# Replacements in an antibody Fv directed at the chaperone NapD

A proline, its side chain closed into a small nonpolar ring, sat in a loop on the surface of NapD, a chaperone from a gammaproteobacterium. The site it belonged to also took in helical residues, a mixture of charged, polar and aliphatic side chains. The binder designed against this site was an antibody Fv of 223 residues. All structures described here were generated by a model, and all effects on binding were computed from them rather than measured.

The target sequence, possibly one domain of the protein, was: MNISGVLVKAYPEKIVNIEKILATMNGVEVHGNNKDGRIVITVEQASAGRVSDTLVEIQDVPGVLSAAMIYHQFED

The starting design was: VH: EVQLVESGGGLVQPGKSLKLSCEASGFTFSLYEMHWVRQAPGRGLESVAYINAEGSTTKYADAVKGRFTVSRDNAKNLLFLQMNILKSEDTAMYYCARLDVGTDYWGQGTMVTVSS VL: DIQMTQSPSSLPASLGDRVTINCQASQDIGRALNWYQQKPGKAPKLLIYYAALLADGVPSRFSGSGSGRDSSFTISSLESEDIGSYYCQQTRGKLFTFGPGTKLEIK

Computed backbone of the complex, before any changes:
Amino acid sequence: MNISGVLVKAYPEKIVNIEKILATMNGVEVHGNNKDGRIVITVEQASAGRVSDTLVEIQDVPGVLSAAMIYHQFED
Amino acid sequence: EVQLVESGGGLVQPGKSLKLSCEASGFTFSLYEMHWVRQAPGRGLESVAYINAEGSTTKYADAVKGRFTVSRDNAKNLLFLQMNILKSEDTAMYYCARLDVGTDYWGQGTMVTVSS
Amino acid sequence: DIQMTQSPSSLPASLGDRVTINCQASQDIGRALNWYQQKPGKAPKLLIYYAALLADGVPSRFSGSGSGRDSSFTISSLESEDIGSYYCQQTRGKLFTFGPGTKLEIK
């Protein structure tokens, strides 16, 4: 299993609805947000390639300004 | 309260030009992408133009490319649609809209009638 | 541009009916699809976003589903206030495009 911490940025007034969208995605767990437009999530997938595909999908979510990996952990 | 108020519509002859304005209030206008959407009488909704928050990226429906230009003045909270070489098929109610994720705001529209 | 189609174009229905409207995109849009209601003389109103999420204040009798190119919208039990036109809208591109609409009428 591959686990990545991801910082998603969006305008503050869009965060609640973006979190609802992110929560519908396979392997994605929302951990919290700052009122200034930062959402902390984890992406857990069977492979690094699937993590990368999920990151692309997150970046395509309407209202997402950016999505950047903040850590990456491999777990057997 | 978010408000969007369109103006500048009217009766105009084919081949002429018209400039629509939309005044935004109740939110930080410069942080939001904006849309123009039109609806011909008795017909469906049609997106006309898109402009990003800073005004550096625009997109247009095929039917209006080369004739219409969307622009914005973020200091004055104004969105514009310059419509050139108007055709009868441009007759519609024109809405200014802020279309967010899960939230929408629309003006009441301004009517444009293109008729000889 | 991503083209959107809807079926049916007109839908007569009785109060209490389950109503379903279908929408198809010309290319894969994932779940980037909204549903709007427009009552006569009014601006449109968002009901469903991201294929299946309810906008704030929207009654639970409204629902949506789908992914890829095909989506559907359902009213579980039609009420008289639901009369109007319904539009799907793709949000994958920067220029959003709408379906041609479905006019819902009480028969």

Binder residues carry the prefix H: for the heavy chain or L: for the light chain, and target residues have no prefix. Numbering is sequential along each chain and follows no antibody convention.

In the starting model, H:Tyr32 hydrogen-bonded to Glu13 and lay against it. In CDR-H3, H:Asp100 rested against Lys14, while H:Val101 touched the proline, Pro62, and made a backbone hydrogen bond to Asn17. L:Tyr49, L:Tyr50 and L:Leu53 gathered around Ile21, and L:Arg92 formed a salt bridge with Asp60. Each variant was built from the running best, initially this design, and compared with it.

## L:Y49N

In simulations of the complex, the L:Y49N variant bound far less favorably than the running best. The framework residue L:Tyr49 had hydrogen-bonded to Asn17 and laid its ring against Asn17 and Ile21. With asparagine there, the model could not place the binder reliably. Asparagine can form hydrogen bonds, but it probably lacked the reach and broad surface to serve both helical residues.

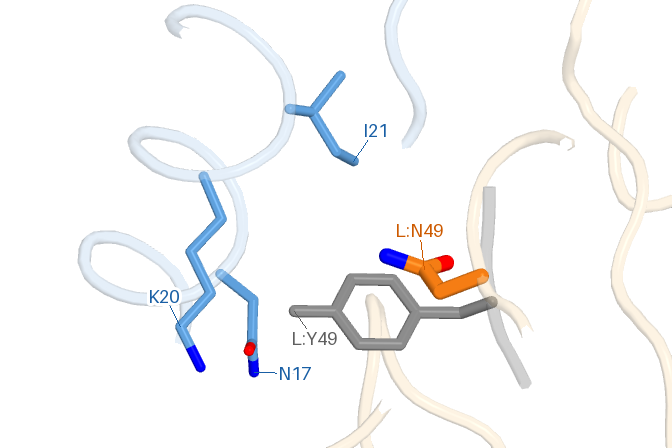
L:Y49N beside Asn17, Lys20 and Ile21, with the old side chain in gray, the new one in orange and target residues in blue. Here and below, any dashes link polar atoms that lie close in one sampled model; the text counts only contacts that most of the models share.

## H:D100T + L:Y50F

The H:D100T + L:Y50F variant was expected to bind much less tightly than the running best. H:Asp100 had touched Lys14, and L:Tyr50, in CDR-L2, had spanned Ile21 and Pro62. The pair removed a negative charge near a lysine and a hydroxyl from an interface ring. No dependable model of the complex emerged, and the loss could not be assigned to either replacement.

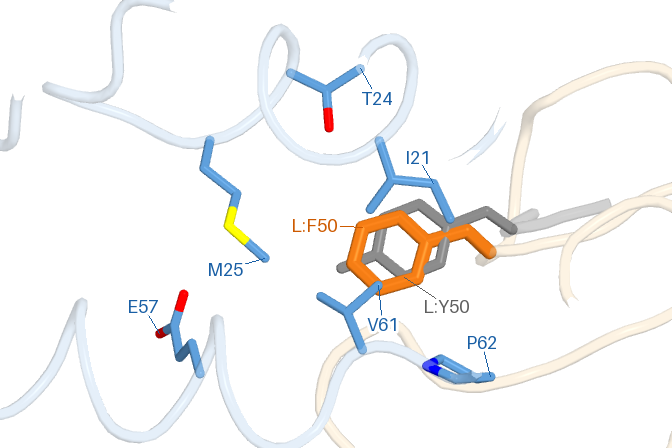
L:Y50F with Ile21, Thr24, Met25, Glu57, Val61 and Pro62.

## H:G102K

The H:G102K replacement was predicted to hurt binding severely. H:Gly102, in CDR-H3, had only grazed Asn17, and the lysine variant found no well-defined position on the target. Glycine takes up little room and permits backbone angles that other residues resist, so lysine may have crowded the interface or distorted the loop.

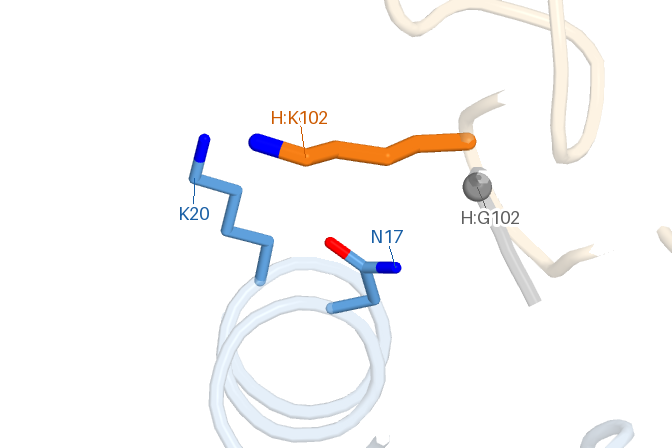
H:G102K near Asn17 and Lys20.

## H:Y32F + L:L53D

The modelled H:Y32F + L:L53D variant bound less favorably than the running best. At H:32, in CDR-H1, phenylalanine lay against Glu13 and Lys14 but could not make the tyrosine's hydrogen bond. In CDR-L2, leucine had covered Lys20 and Ile21, whereas aspartate made no lasting contact.

The binder also shifted. H:Thr28 gained hydrogen bonds to Glu13 and the H:Leu31 backbone bonded to Lys14, but L:Tyr49 lost Asn17 and H:Val101 left Pro62. A carboxylate is a poor partner for isoleucine, which offered a plausible explanation, although the pair did not separate the two effects.

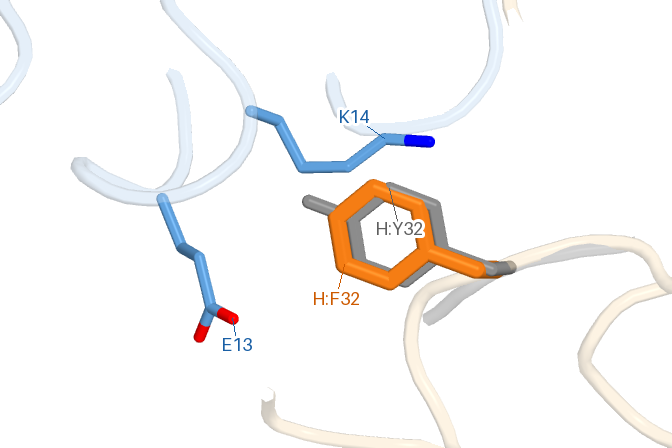
H:Y32F with Glu13 and Lys14, the old binder overlaid on the new pose.

## H:Y32L

The H:Y32L variant was expected to bind about as well as the running best. Leucine still lay against Glu13, though it gave up the hydrogen bond. Neither the hydroxyl nor the aromatic ring therefore seemed essential here. The tyrosine was retained.

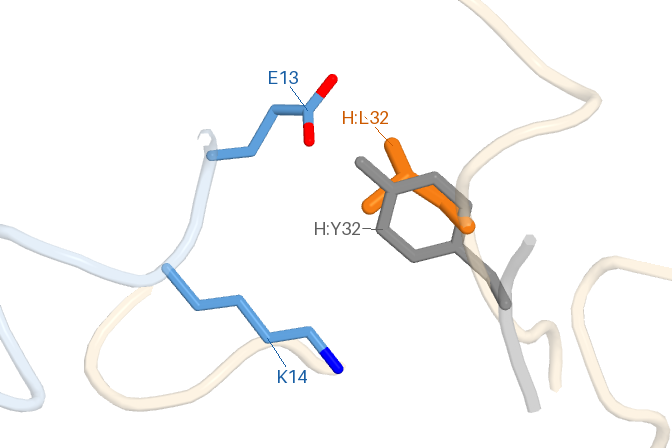
H:Y32L beside Glu13 and Lys14.

## H:L31G + H:V101P

Together, H:L31G and H:V101P weakened predicted binding. Glycine at H:31, in CDR-H1, brushed Tyr11 as lightly as leucine had. Proline at H:101 kept the valine's contact with Pro62 and the backbone hydrogen bond to Asn17, and also touched Lys14. These contacts did not explain the decline. Glycine loosens a backbone and proline restricts it, so either might have altered the preferred shape of its loop.

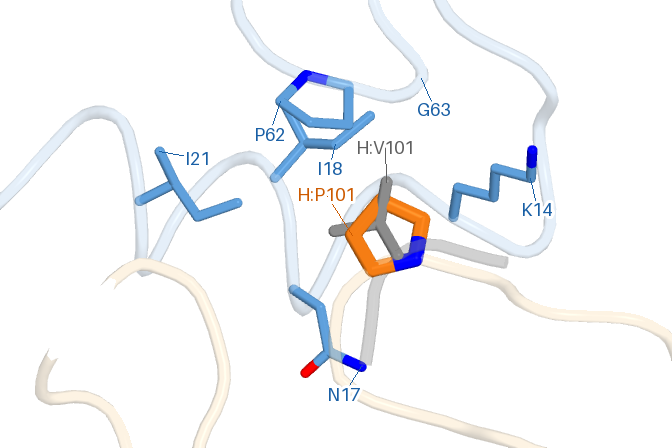
H:V101P among Lys14, Asn17, Ile18, Ile21, Pro62 and Gly63.

## H:Y32S + H:D100M

In simulations, the H:Y32S + H:D100M variant bound about as favorably as the running best. Serine kept a hydrogen bond to Glu13 without the tyrosine's packing, and methionine lay against Glu13, whereas aspartate had touched Lys14. Elsewhere, H:Arg98 formed a salt bridge with Glu13, H:Ala53 met Tyr11 and H:Val101 reached Ile18. The new contacts apparently offset the lost ones, and an acid at H:100 was dispensable in this combination. Neither replacement was kept.

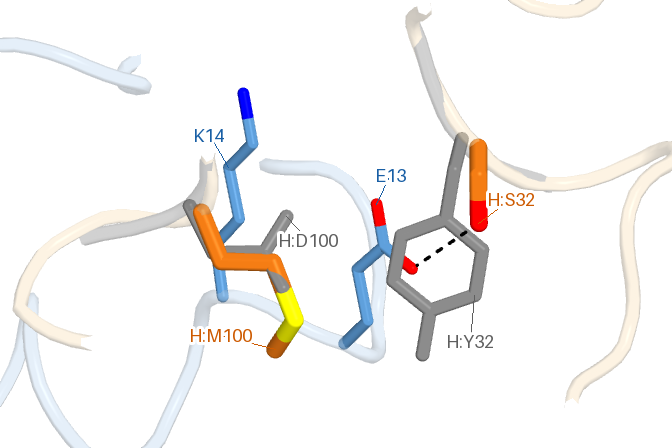
H:Y32S and H:D100M with Glu13 and Lys14, the old binder overlaid on the new pose.

## H:G102Y

The H:G102Y variant was expected to bind far less tightly than the running best. Exchanging the glycine beside Asn17 for tyrosine left the model without a trustworthy arrangement of the complex. A flexible cation and a neutral aromatic had now given the same result, which suggested a constraint of space or backbone geometry more than of charge.

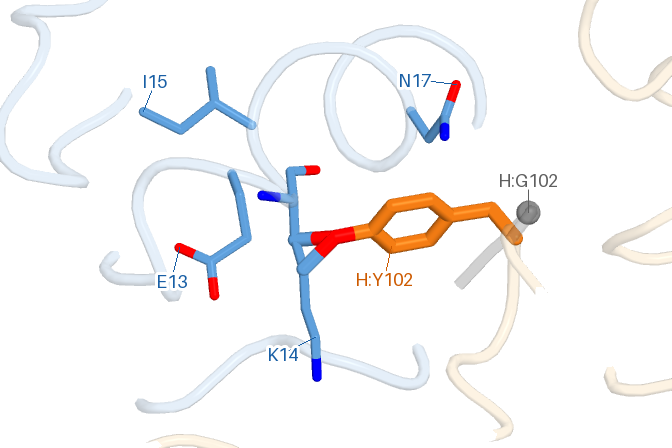
H:G102Y near Glu13, Lys14, Ile15 and Asn17.

## L:A32H

The L:A32H replacement was predicted to help binding. Alanine at this CDR-L1 position had made no persistent contact with the target. Histidine hydrogen-bonded to Asp60 and lay against both Asp60 and Pro62, while H:Val101 gained contact with Lys14. An imidazole offers a hydrogen-bond donor on a flat ring, a combination that appeared to suit a carboxylate next to a proline. This variant became the running best.

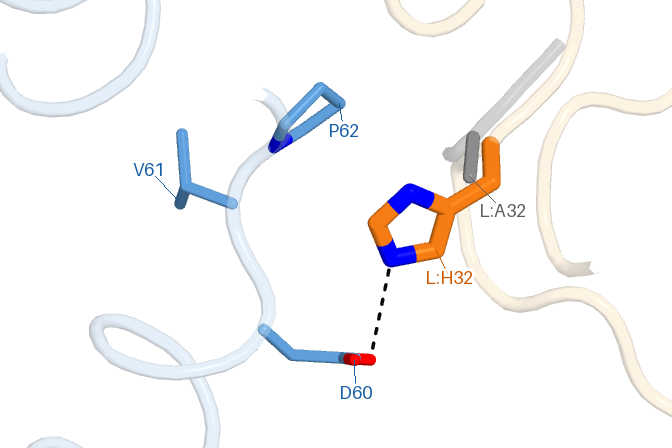
L:A32H beside Asp60, Val61 and Pro62.

## L:Y49P

The simulated L:Y49P variant bound much less favorably than the running best. Proline could supply neither the tyrosine's hydrogen bond to Asn17 nor its broad cover of Asn17 and Ile21, and the binder's placement became uncertain. Proline may also have strained the framework, but the similar result with asparagine pointed to loss of the tyrosine itself.

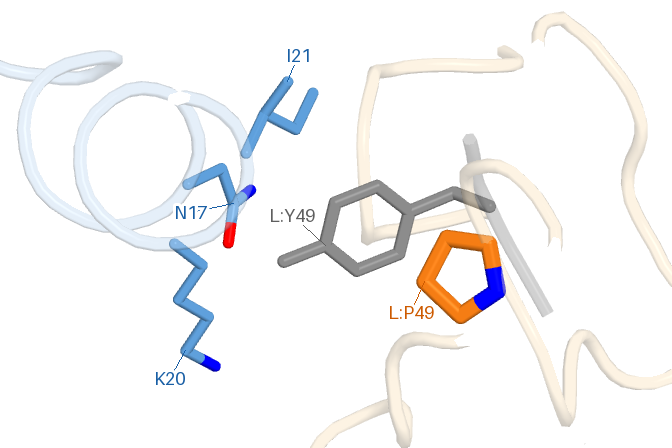
L:Y49P with Asn17, Lys20 and Ile21.

## H:T58I

The H:T58I variant was expected to bind about as well as the running best. Neither threonine nor isoleucine at this CDR-H2 position stayed in contact with the target, so the exchange of one β-branched side chain for another had little to act on. The running best was unchanged.

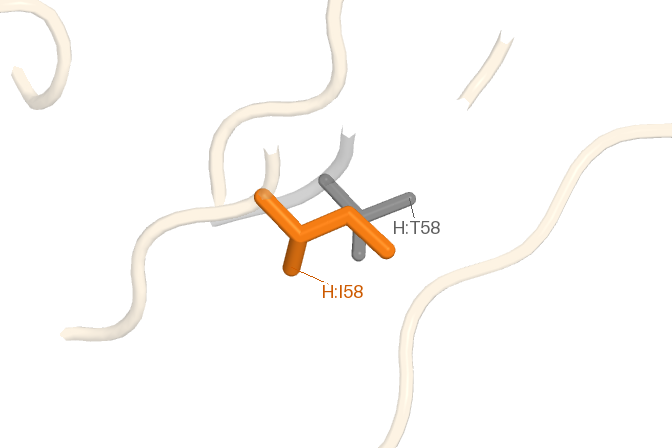
H:T58I, with no target residue near enough to be drawn.

## H:L31R

The H:L31R replacement improved predicted binding. Where leucine had only skimmed Tyr11, arginine lay against it and formed a salt bridge with Glu13. A long side chain ending in a positive charge seemed well matched to an aromatic residue with an acidic neighbor. H:Asp100 also gained packing and a salt bridge with Lys14, while H:Thr103 lost a hydrogen bond to Asn17. The variant, which retained L:His32, became the running best.

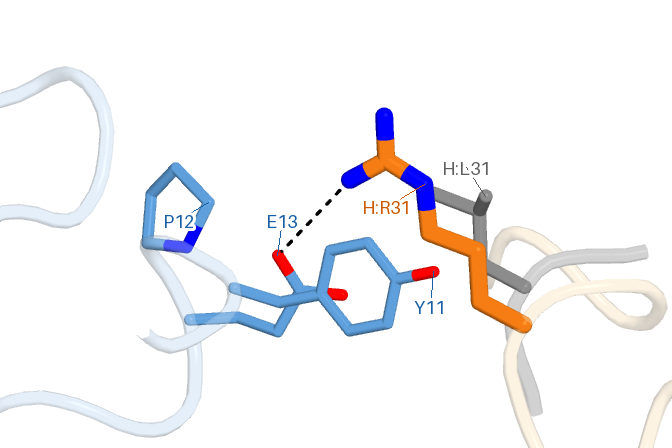
H:L31R beside Tyr11, Pro12 and Glu13.

## L:Y50K

In the modelled complex, the L:Y50K variant bound far less favorably than the running best. The tyrosine had rested against Ile21, and with lysine no convincing binding arrangement was found. Trading a broad ring for a flexible, charged chain was probably costly over this nonpolar surface.

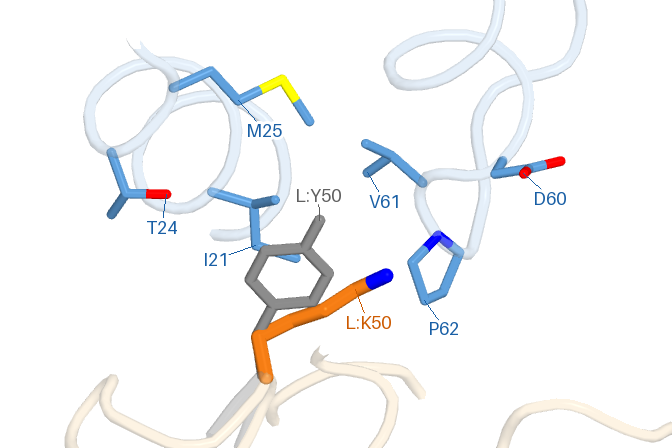
L:Y50K overlaid on the earlier design's pose, with Ile21, Thr24, Met25, Asp60, Val61 and Pro62.

## H:T58I + L:L53V

The H:T58I + L:L53V variant was expected to bind more tightly than the running best. H:Ile58 again lay away from the target. At L:53, leucine had touched Lys20, Ile21 and Thr24, and the shorter valine kept Lys20 and Ile21. Nearby, L:Tyr49 gained a hydrogen bond to the Asn17 backbone and L:Tyr50 settled against Met25 and Pro62, although H:Asp100 lost its hold on Lys14.

H:T58I alone had been neutral in an earlier background, so valine was the likelier cause, perhaps because it let the neighboring tyrosines seat more closely. Both replacements were carried forward in the new running best.

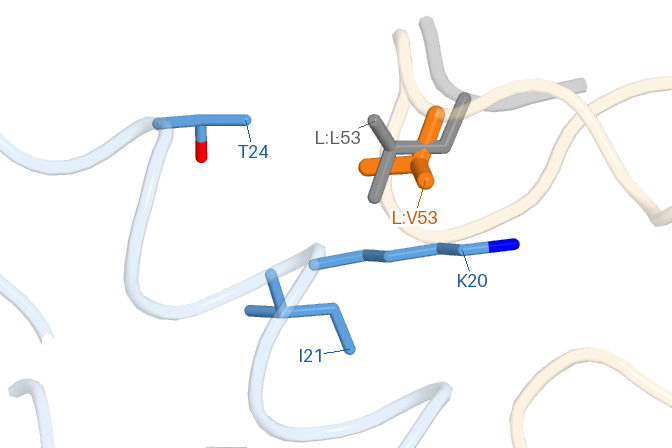
L:L53V beside Lys20, Ile21 and Thr24.

## H:T103Y

The H:T103Y replacement was predicted to hurt binding badly. Threonine at this CDR-H3 position had lightly touched Asn17, whereas tyrosine made no sustained contact. H:Val101 lost Lys14, Pro62 and its backbone hydrogen bond to Asn17. Instead its side of the loop engaged differently, with H:Val101 lying against Asn17 and H:Asp100 hydrogen-bonding to it, while H:Tyr32 touched Lys14. The bulky ring seemed to have displaced the loop into a poorer fit, and the threonine was retained.

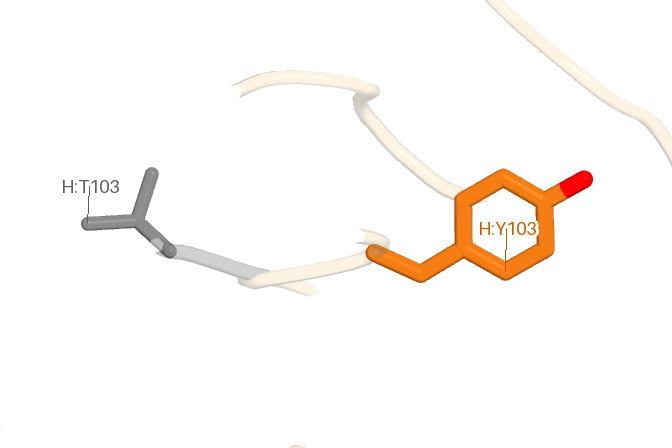
H:T103Y with the old binder overlaid on the new pose and no target residue near enough to be drawn.

## The final design

The best design overall combined H:L31R, H:T58I, L:A32H and L:L53V. It was predicted to bind far better than the starting design, and its interface was modelled with confidence.

Its sequence was: VH: EVQLVESGGGLVQPGKSLKLSCEASGFTFSRYEMHWVRQAPGRGLESVAYINAEGSTIKYADAVKGRFTVSRDNAKNLLFLQMNILKSEDTAMYYCARLDVGTDYWGQGTMVTVSS VL: DIQMTQSPSSLPASLGDRVTINCQASQDIGRHLNWYQQKPGKAPKLLIYYAAVLADGVPSRFSGSGSGRDSSFTISSLESEDIGSYYCQQTRGKLFTFGPGTKLEIK

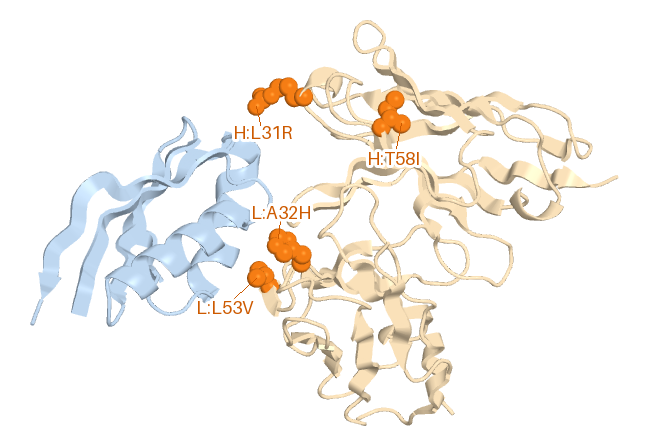
The whole final complex, with the target in pale blue, the binder in pale orange and the side chains that differ from the start as orange spheres.

## What the predictions favored against NapD

At the center of the site, the predictions favored tyrosines over the nonpolar surface around Ile21. L:Tyr49 covered Ile21 and hydrogen-bonded to Asn17, and L:Tyr50 spanned Ile21, Met25 and Pro62. Beside them, a compact nonpolar side chain at L:53 appeared to suit Lys20 and Ile21. H:Val101 touched Lys14 and Pro62 while its backbone bonded to Asn17.

Around this center, the predictions favored complementary charges and hydrogen bonds. Glu13 paired with H:Arg31, and Asp60 with L:His32 and L:Arg92. In the final model, L:Asp56 also formed a salt bridge with Lys20 and L:Arg31 hydrogen-bonded to Thr24, though neither position was varied. H:32 and H:58 tolerated some change.

The predictions argued against removing the ring at L:49, placing a lysine at L:50, or adding bulk at H:102 and H:103, where small residues seemed to preserve the fit of CDR-H3. An acid at L:53 was also suspect, although it was tried only as part of a pair.